# Antibody Fv design against HsaB

The target was HsaB, the reductase subunit of a flavin-dependent monooxygenase from Actinomycetes.

Target sequence: MTATAAIDAARFRAVLGHFCTGVAVVTGHDGTSPVGFACQSFAALSLDPPLVLFCPAKTSGSWPVIERSGSFAVNVLSEEQQELSAVFGARGVDKFATVDWYAGPSGSPVLRGALTWLDCDVETVHEAGDHYVVIGRVRALGAESPDHGSPLLFYRGRYAATRPRTEVERLFSWPRPDDWL

Starting Fv, numbered sequentially along each chain: VH: QVQLQESGPGLVKPSETLSLTCTVSGGSLSEEDTYWGWIRQPPGKGLEWIGSIFFGAYPNYNPSLKSRVTISVDTSKNQFSLKMNSMTAADTAVYYCARDYQLRSKGSGSNSYNAFDYWGQGTLVTVSS VL: QSALTQPPSVSGAPGQRVAISCTGSSANIGLGLTVHWYQQLPRTAPKLLIYGNKYRTSGVPDRFSGSQSGTSASLVITGLQPEDEADYFCQSYLFRTRLYVFGTGTKVTVL

The predicted pose of the binder on its target:
Amino acid sequence: MTATAAIDAARFRAVLGHFCTGVAVVTGHDGTSPVGFACQSFAALSLDPPLVLFCPAKTSGSWPVIERSGSFAVNVLSEEQQELSAVFGARGVDKFATVDWYAGPSGSPVLRGALTWLDCDVETVHEAGDHYVVIGRVRALGAESPDHGSPLLFYRGRYAATRPRTEVERLFSWPRPDDWL
Amino acid sequence: QVQLQESGPGLVKPSETLSLTCTVSGGSLSEEDTYWGWIRQPPGKGLEWIGSIFFGAYPNYNPSLKSRVTISVDTSKNQFSLKMNSMTAADTAVYYCARDYQLRSKGSGSNSYNAFDYWGQGTLVTVSS
Amino acid sequence: QSALTQPPSVSGAPGQRVAISCTGSSANIGLGLTVHWYQQLPRTAPKLLIYGNKYRTSGVPDRFSGSQSGTSASLVITGLQPEDEADYFCQSYLFRTRLYVFGTGTKVTVL
Repeated sequence: MTATAAIDAARFRAVLGHFCTGVAVVTGHDGTSPVGFACQSFAALSLDPPLVLFCPAKTSGSWPVIERSGSFAVNVLSEEQQELSAVFGARGVDKFATVDWYAGPSGSPVLRGALTWLDCDVETVHEAGDHYVVIGRVRALGAESPDHGSPLLFYRGRYAATRPRTEVERLFSWPRPDDWL
Repeated sequence: QVQLQESGPGLVKPSETLSLTCTVSGGSLSEEDTYWGWIRQPPGKGLEWIGSIFFGAYPNYNPSLKSRVTISVDTSKNQFSLKMNSMTAADTAVYYCARDYQLRSKGSGSNSYNAFDYWGQGTLVTVSS
Repeated sequence: QSALTQPPSVSGAPGQRVAISCTGSSANIGLGLTVHWYQQLPRTAPKLLIYGNKYRTSGVPDRFSGSQSGTSASLVITGLQPEDEADYFCQSYLFRTRLYVFGTGTKVTVL
């Protein structure tokens, strides 16, 4: 009988799934071919300098390409991009043959229809268990446009979406806490 | 057809700020896959890239000019602008705005090339007292 | 800030072949240089002739051709015509630094 002190992976995922995230696709290039993978571990890290992070698995096929190139893009997905997220979560397919994209400033793919994007250099990489923590330095940002729609969310193992704001929510703007980004 | 037209003063005094505007017609500054650039050419000399802006992104600047240059966009007027501080006689040049639409190789699909396919007529800016 | 070097001038008689080189330093360019070419007629704006080393833009005669090998690229004009007398510039985009770099320029003279 394994002690209940050991954290079961299925239970760990189930509990952590209550923390809703956005969904991103991290993309890069090897000089000839694009790579990319779906990611929920993206976070903003710093305003000055402008830093972000994401956590690729050590088994990722795409991360070694990004590490060698030294640059990547983060594509923040809209609620209408569930299928695109599934494409980038799969293995053994040519992900970019069926996806509409263009080269961003670093050459890393920007996926059309994304809410926005960031173009980054790899700044620091830390090993952390079965993943890396990758810190990226933001070099360029995509547009802020009210026409881009609502985010794709991930909650308890399922894709989710925001709801329309109520009239009260539209009329009020709560102050952002001073120590948030 | 996309057309670009530079506008601004033809004469600037030393130490003052140059301000130029490029008006785009037949296309939109909001195109996701397009860069908008400023390039200059001193009389009888070569082309020097000043800076470019990708839609909604930070401008990228020539490192030799970065401390003096600001590029901005006004999407409501479909215009992008150049400001260059602390002008000297060495800054006398024809100033061009140009579009970099990410050209793709014929038949290759996903490759893109960063070249300036449309240019404005250029405007001569003279720095003199 | 010229990472791309061109000869200052080349010349040829009508009908002849001229070639213009565009060379990057191995430290800045490495292998796989991608180059674009512009023609600038007197007192006019530059015009894109060739992109992606070898692809002609619409309306450019096939006597203009481009190629690339190693850290060097070349623009070749065959059947030289008087109207080809112009300045020619190469240009590249450096993805790692996100910079546009123009060559030093070449004046083509038709004798």

All structures and outcomes here were computed, and none was confirmed by experiment.

1. Heavy Q102->N, light G30->D and light F95->Y together ranked higher than the start and became the current lead. In CDR-L3, light F95 had rested against target S106 and G107. The tyrosine kept G107, reached target H29 and G31, and hydrogen bonded to H29, which phenylalanine has no hydroxyl to do. The shorter amide at heavy 102 exchanged packing and a backbone hydrogen bond at target A103 for contact with target Y102, while light 30 had no stable partner in either form. The pose also shifted, bringing heavy Y35 to the backbone of target G104, heavy F54 to target P105 and heavy Y58 to target A140. No single replacement could be credited.

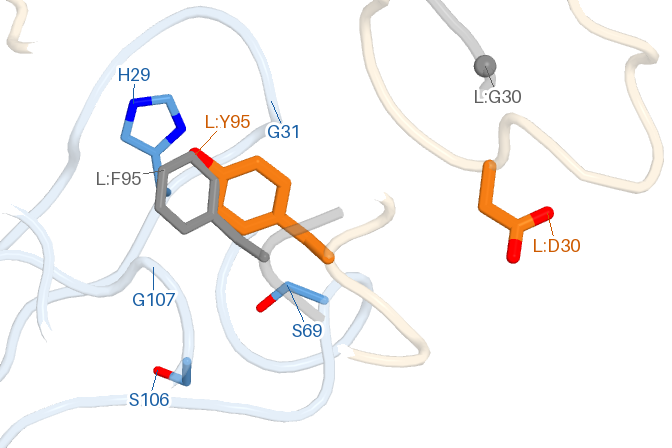
Light F95->Y and G30->D near target H29, G31, S69, S106 and G107, with the old binder laid onto the new pose, old side chains gray, new ones orange and target residues blue. Only one of the repeated predictions is pictured each time, with dashes for its possible hydrogen bonds; some don't hold up in repeat predictions, and the text doesn't count them.

2. Heavy F55->W, N102->G and S110->V were strongly disfavored by the calculation. In the current lead, these positions had met target A143, Y102 and F96 respectively, with the serine hydrogen bonded to the F96 backbone. The variant could not be placed reliably. Added bulk, a more flexible CDR-H3 and the lost hydroxyl were all possible causes.

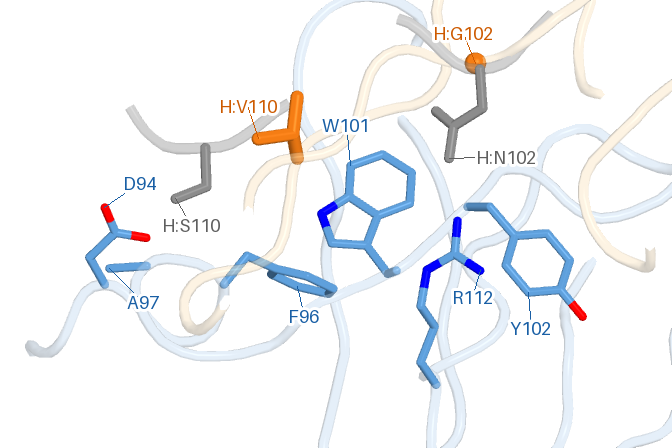
Heavy S110->V and N102->G, laid onto the earlier pose near target F96, W101 and Y102.

3. With heavy D33->H, light L31->N and light L33->I, computed binding went down. Heavy 33 stayed against target Y102, but its salt bridge to target R112 gave way to packing and a hydrogen bond. Light L31 had lain against target D30, R68 and S69, whereas asparagine only grazed target T32. Light 33 had little contact to lose, so the missing charge pair and light L31 packing seemed the likelier costs.

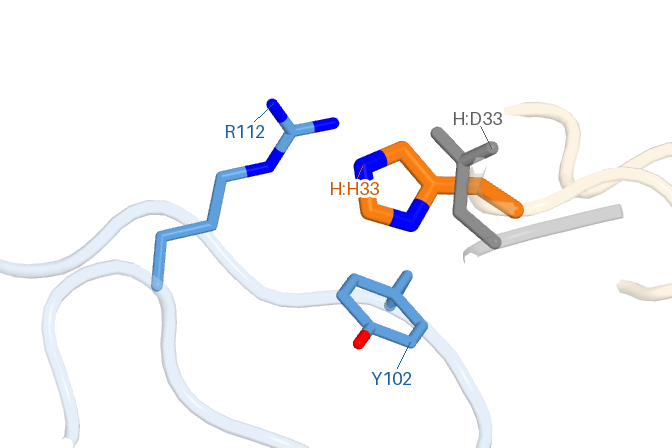
Heavy D33->H beside target Y102 and R112.

4. Heavy F55->W, light Y95->D and light R98->D ranked far lower, with no dependable pose. Light R98 had formed salt bridges with target D119 and D121, so an aspartate there would probably be repelled. Light 95 also gave up the ring that had covered target H29, G31 and G107. Any effect of the tryptophan near target A143 could not be separated from these.

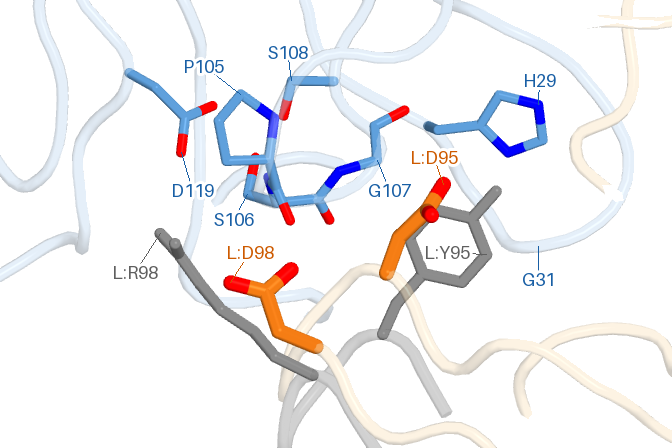
Light R98->D and Y95->D, laid onto the earlier pose near target H29, S106, G107 and D119.

5. Heavy Y35->F was favored by the calculation and joined the current lead. This CDR-H1 ring stayed on target P105, although the hydrogen bond to the target G104 backbone disappeared. Elsewhere, heavy E32 gained a hydrogen bond to target W117, and light R98 no longer sat close to the like charge of target R139. Aromatic rings pack well on proline, and the hydroxyl may have cost more to bury than its bond repaid.

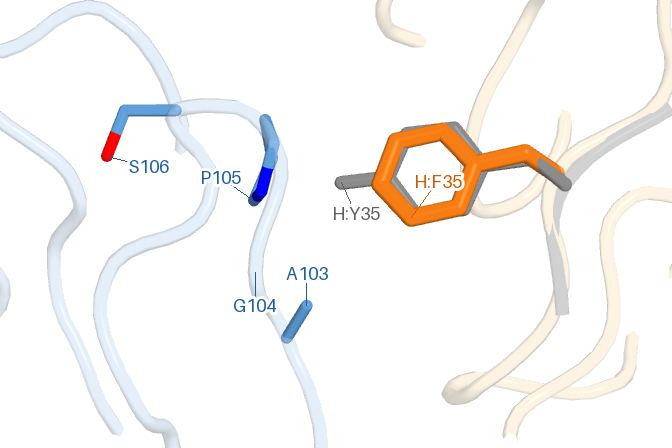
Heavy Y35->F beside target A103, G104, P105 and S106.

6. After heavy Y58->Q, N102->D and N114->D, computed binding went down sharply. Heavy Y58 had contacted target A140 and hydrogen bonded to the target L141 backbone, heavy N102 had leaned on target Y102, and heavy N114 had only brushed target A103. The new pose was too uncertain to read. Losing the ring, adding negative charge to CDR-H3, or both could have been responsible.

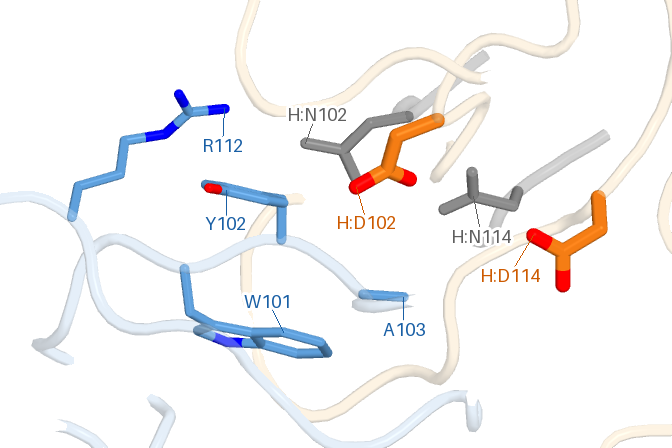
Heavy N102->D and N114->D near target W101, Y102, A103 and R112.

7. Light R98->S was expected to give a weaker binder. Arginine had lain along target S106 and paired with target D121. Serine did neither and hydrogen bonded to target R139 instead, while light R96 left target S69. A short neutral side chain apparently could not stand in for a long cation reaching the aspartate.

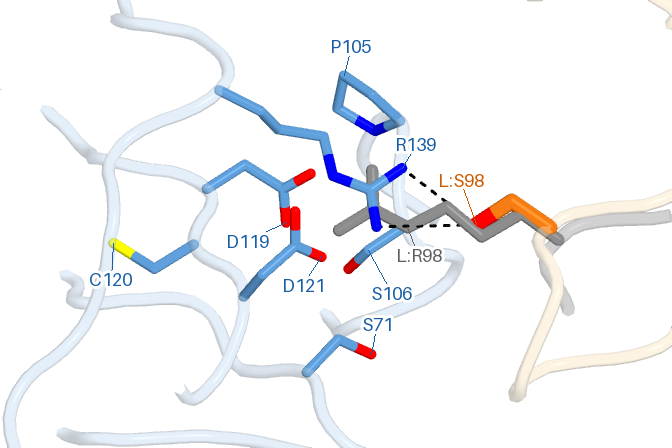
Light R98->S near target S106, D119, D121 and R139.

8. Heavy F55->Q left computed binding about the same and was not kept. The CDR-H2 ring had touched target A143, while glutamine only skimmed target Y102 and W117. Heavy E32 traded its bond to target W117 for a salt bridge with target R112, which the like-charged heavy R104 also approached, and light R96 left target S69. Either the ring contributed little or these changes offset one another.

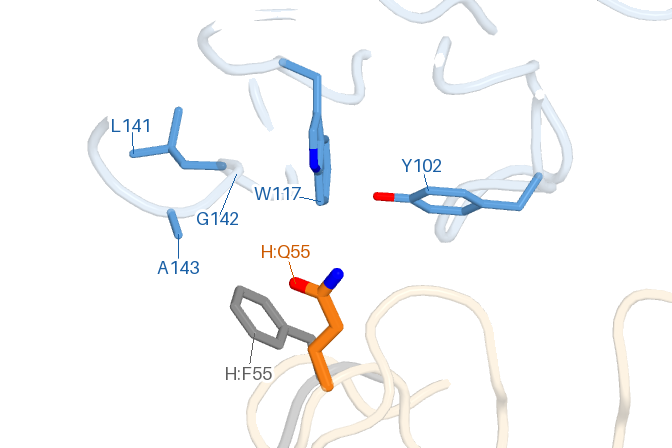
Heavy F55->Q near target Y102, W117 and A143.

9. Heavy N114->V ranked about level with the current lead, which stayed in place. Both side chains made only glancing contact with target A103. Heavy F54 gained contact with target G104, and heavy N102 met target A103 and bonded to its backbone, without evident benefit. The amide at heavy 114 therefore looked dispensable.

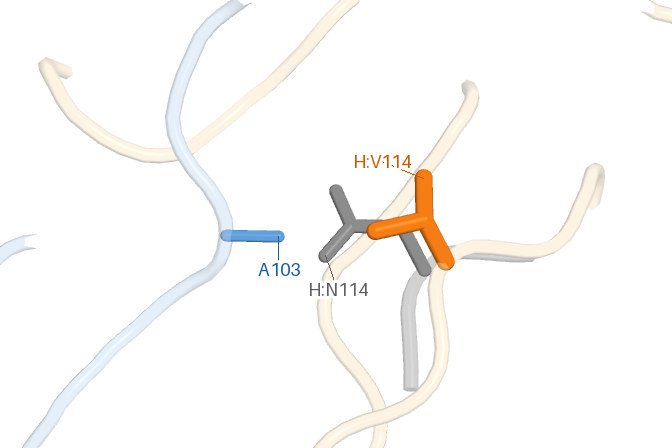
Heavy N114->V beside target A103.

10. Light R98->K was neither favored nor disfavored, and arginine was retained. Lysine preserved both the contact with target S106 and the salt bridge to target D121. Light R96 again left target S69, suggesting that the serine in trial 7 had suffered from lost reach and charge rather than from that neighboring change.

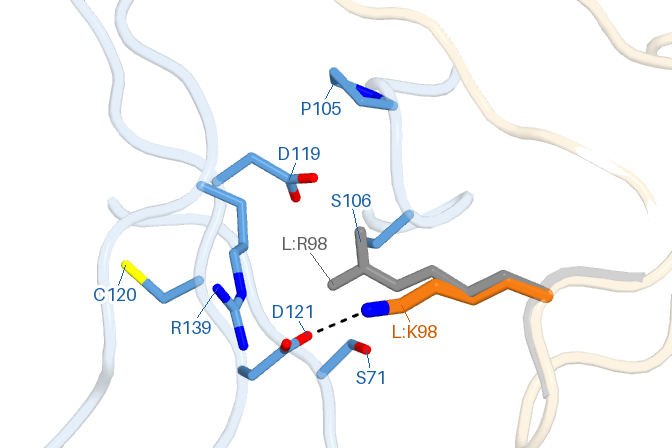
Light R98->K near target S106, D119, D121 and R139.

11. Heavy F54->L, heavy G109->D and light Y95->H were expected to make a much weaker binder. Leucine still met target P105 and W117, and heavy 109 lost only a faint contact with target A97. Histidine remained against target H29 and G107 but lost target G31 and the hydrogen bond to H29. Among other shifts, heavy F55 left target A143 and light R98 neared target R139, while light Y93 and R96 gained bonds to the target backbone. Poorer fit or the new charge may have mattered, but the trial isolated neither.

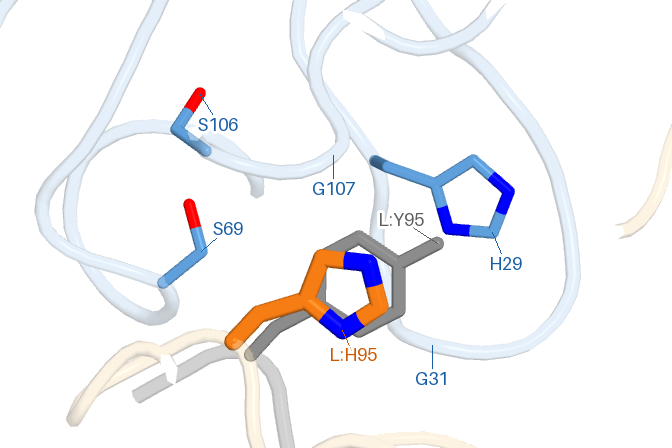
Light Y95->H near target H29, G31 and G107.

12. The calculation disfavored heavy N102->W. Tryptophan contacted target Y102, as asparagine had. Heavy E32 lost its bond to target W117, and light R96 moved from target S69 to the target R68 backbone. Similar losses had been tolerated in trial 8, so the contacts did not explain the drop, though the large ring may have strained CDR-H3.

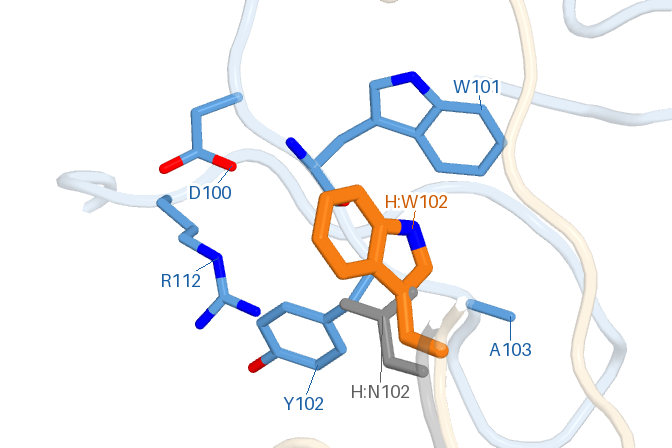
Heavy N102->W near target W101, Y102, A103 and R112.

13. With heavy E32->D, computed binding held roughly steady, and glutamate was kept. The shorter acid lost the packing and hydrogen bond at target W117 and merely grazed target Y102. That bond thus appeared to be worth little, making it an unlikely source of the gain in trial 5.

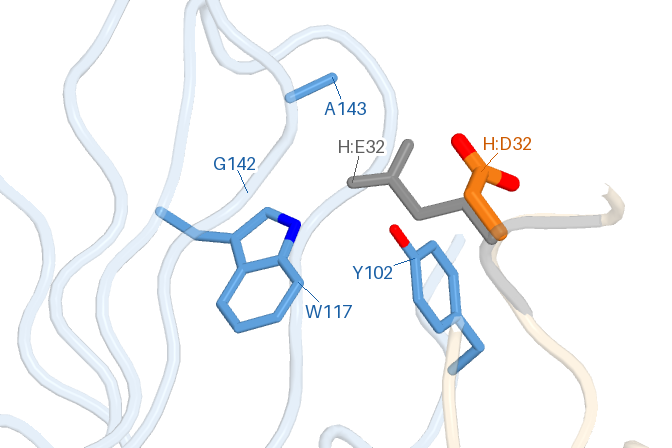
Heavy E32->D near target Y102 and W117.

14. Heavy F54->I ranked far lower than the current lead. Phenylalanine had spanned target P105 and W117, but isoleucine reached only W117. Heavy Y58 also lost its hold on target A140 and L141, heavy E32 lost its hydrogen bond, and heavy R104 and light R98 drew near target arginines. Since isoleucine is also hydrophobic, the flat shape and reach of the ring probably mattered for seating CDR-H2. The leucine variant in trial 11 was consistent with this.

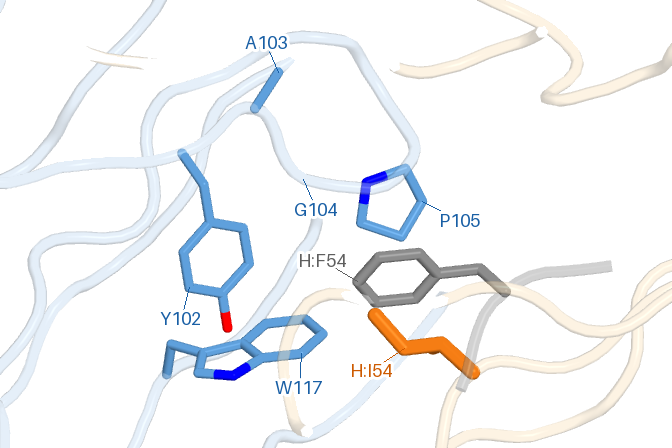
Heavy F54->I near target Y102, P105 and W117.

15. Heavy N114->D sent computed binding down steeply. Aspartate, like asparagine, scarcely met target A103, and the contacts lost by heavy E32 and light R96 had been expendable before, so the contacts offered no explanation. Because valine was tolerated, the negative charge was the likely problem, perhaps through partial burial or an altered loop. This replacement alone could have accounted for trial 6.

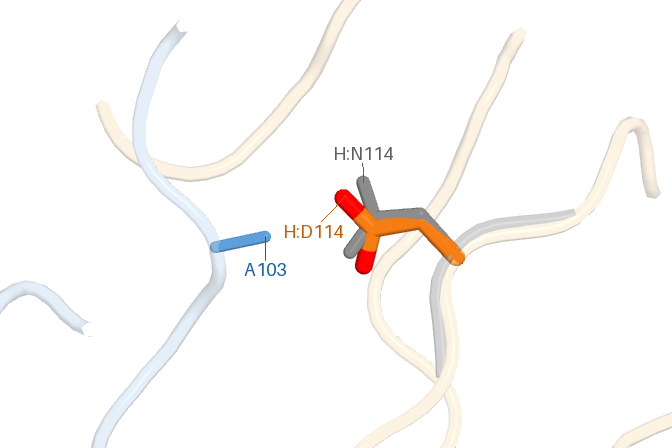
Heavy N114->D beside target A103.

The best design was the one from trial 5, carrying heavy Y35->F and Q102->N with light G30->D and F95->Y. It ranked far higher than the start, and its interface was predicted with confidence.

Final Fv: VH: QVQLQESGPGLVKPSETLSLTCTVSGGSLSEEDTFWGWIRQPPGKGLEWIGSIFFGAYPNYNPSLKSRVTISVDTSKNQFSLKMNSMTAADTAVYYCARDYNLRSKGSGSNSYNAFDYWGQGTLVTVSS VL: QSALTQPPSVSGAPGQRVAISCTGSSANIDLGLTVHWYQQLPRTAPKLLIYGNKYRTSGVPDRFSGSQSGTSASLVITGLQPEDEADYFCQSYLYRTRLYVFGTGTKVTVL

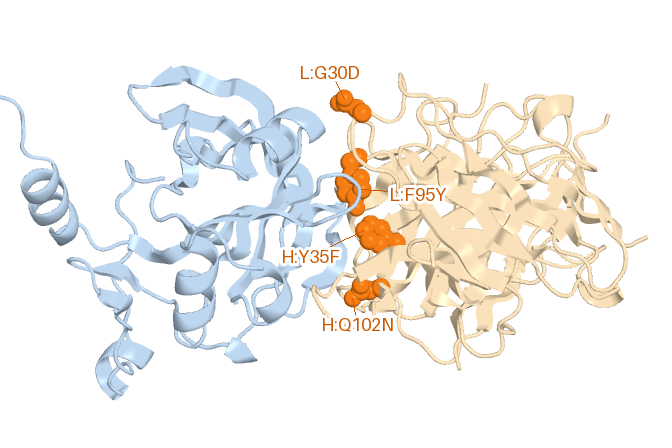
The whole final complex, with the target pale blue, the binder pale orange and side chains that differ from the start as orange spheres.

The predictions favored aromatic rings around target P105 and W117: phenylalanine over isoleucine at heavy 54, and over tyrosine at heavy 35. They also favored a long positive side chain at light 98, either arginine or lysine, to reach target D121. At heavy 102, beside target Y102, compact asparagine was preferred to tryptophan.

Support for other positions came only from combined replacements and was less certain. It pointed to light Y95 at target H29, heavy D33 opposite target R112, heavy Y58 at target A140 and L141, and light L31 against target D30, R68 and S69. Heavy 32, 55 and 114 tolerated aspartate, glutamine and valine respectively, without predicted gain. By the calculation, the clearest things to avoid were negative charge at heavy 114 and loss of the ring at heavy 54, followed by loss of the cation at light 98 and a bulky side chain at heavy 102.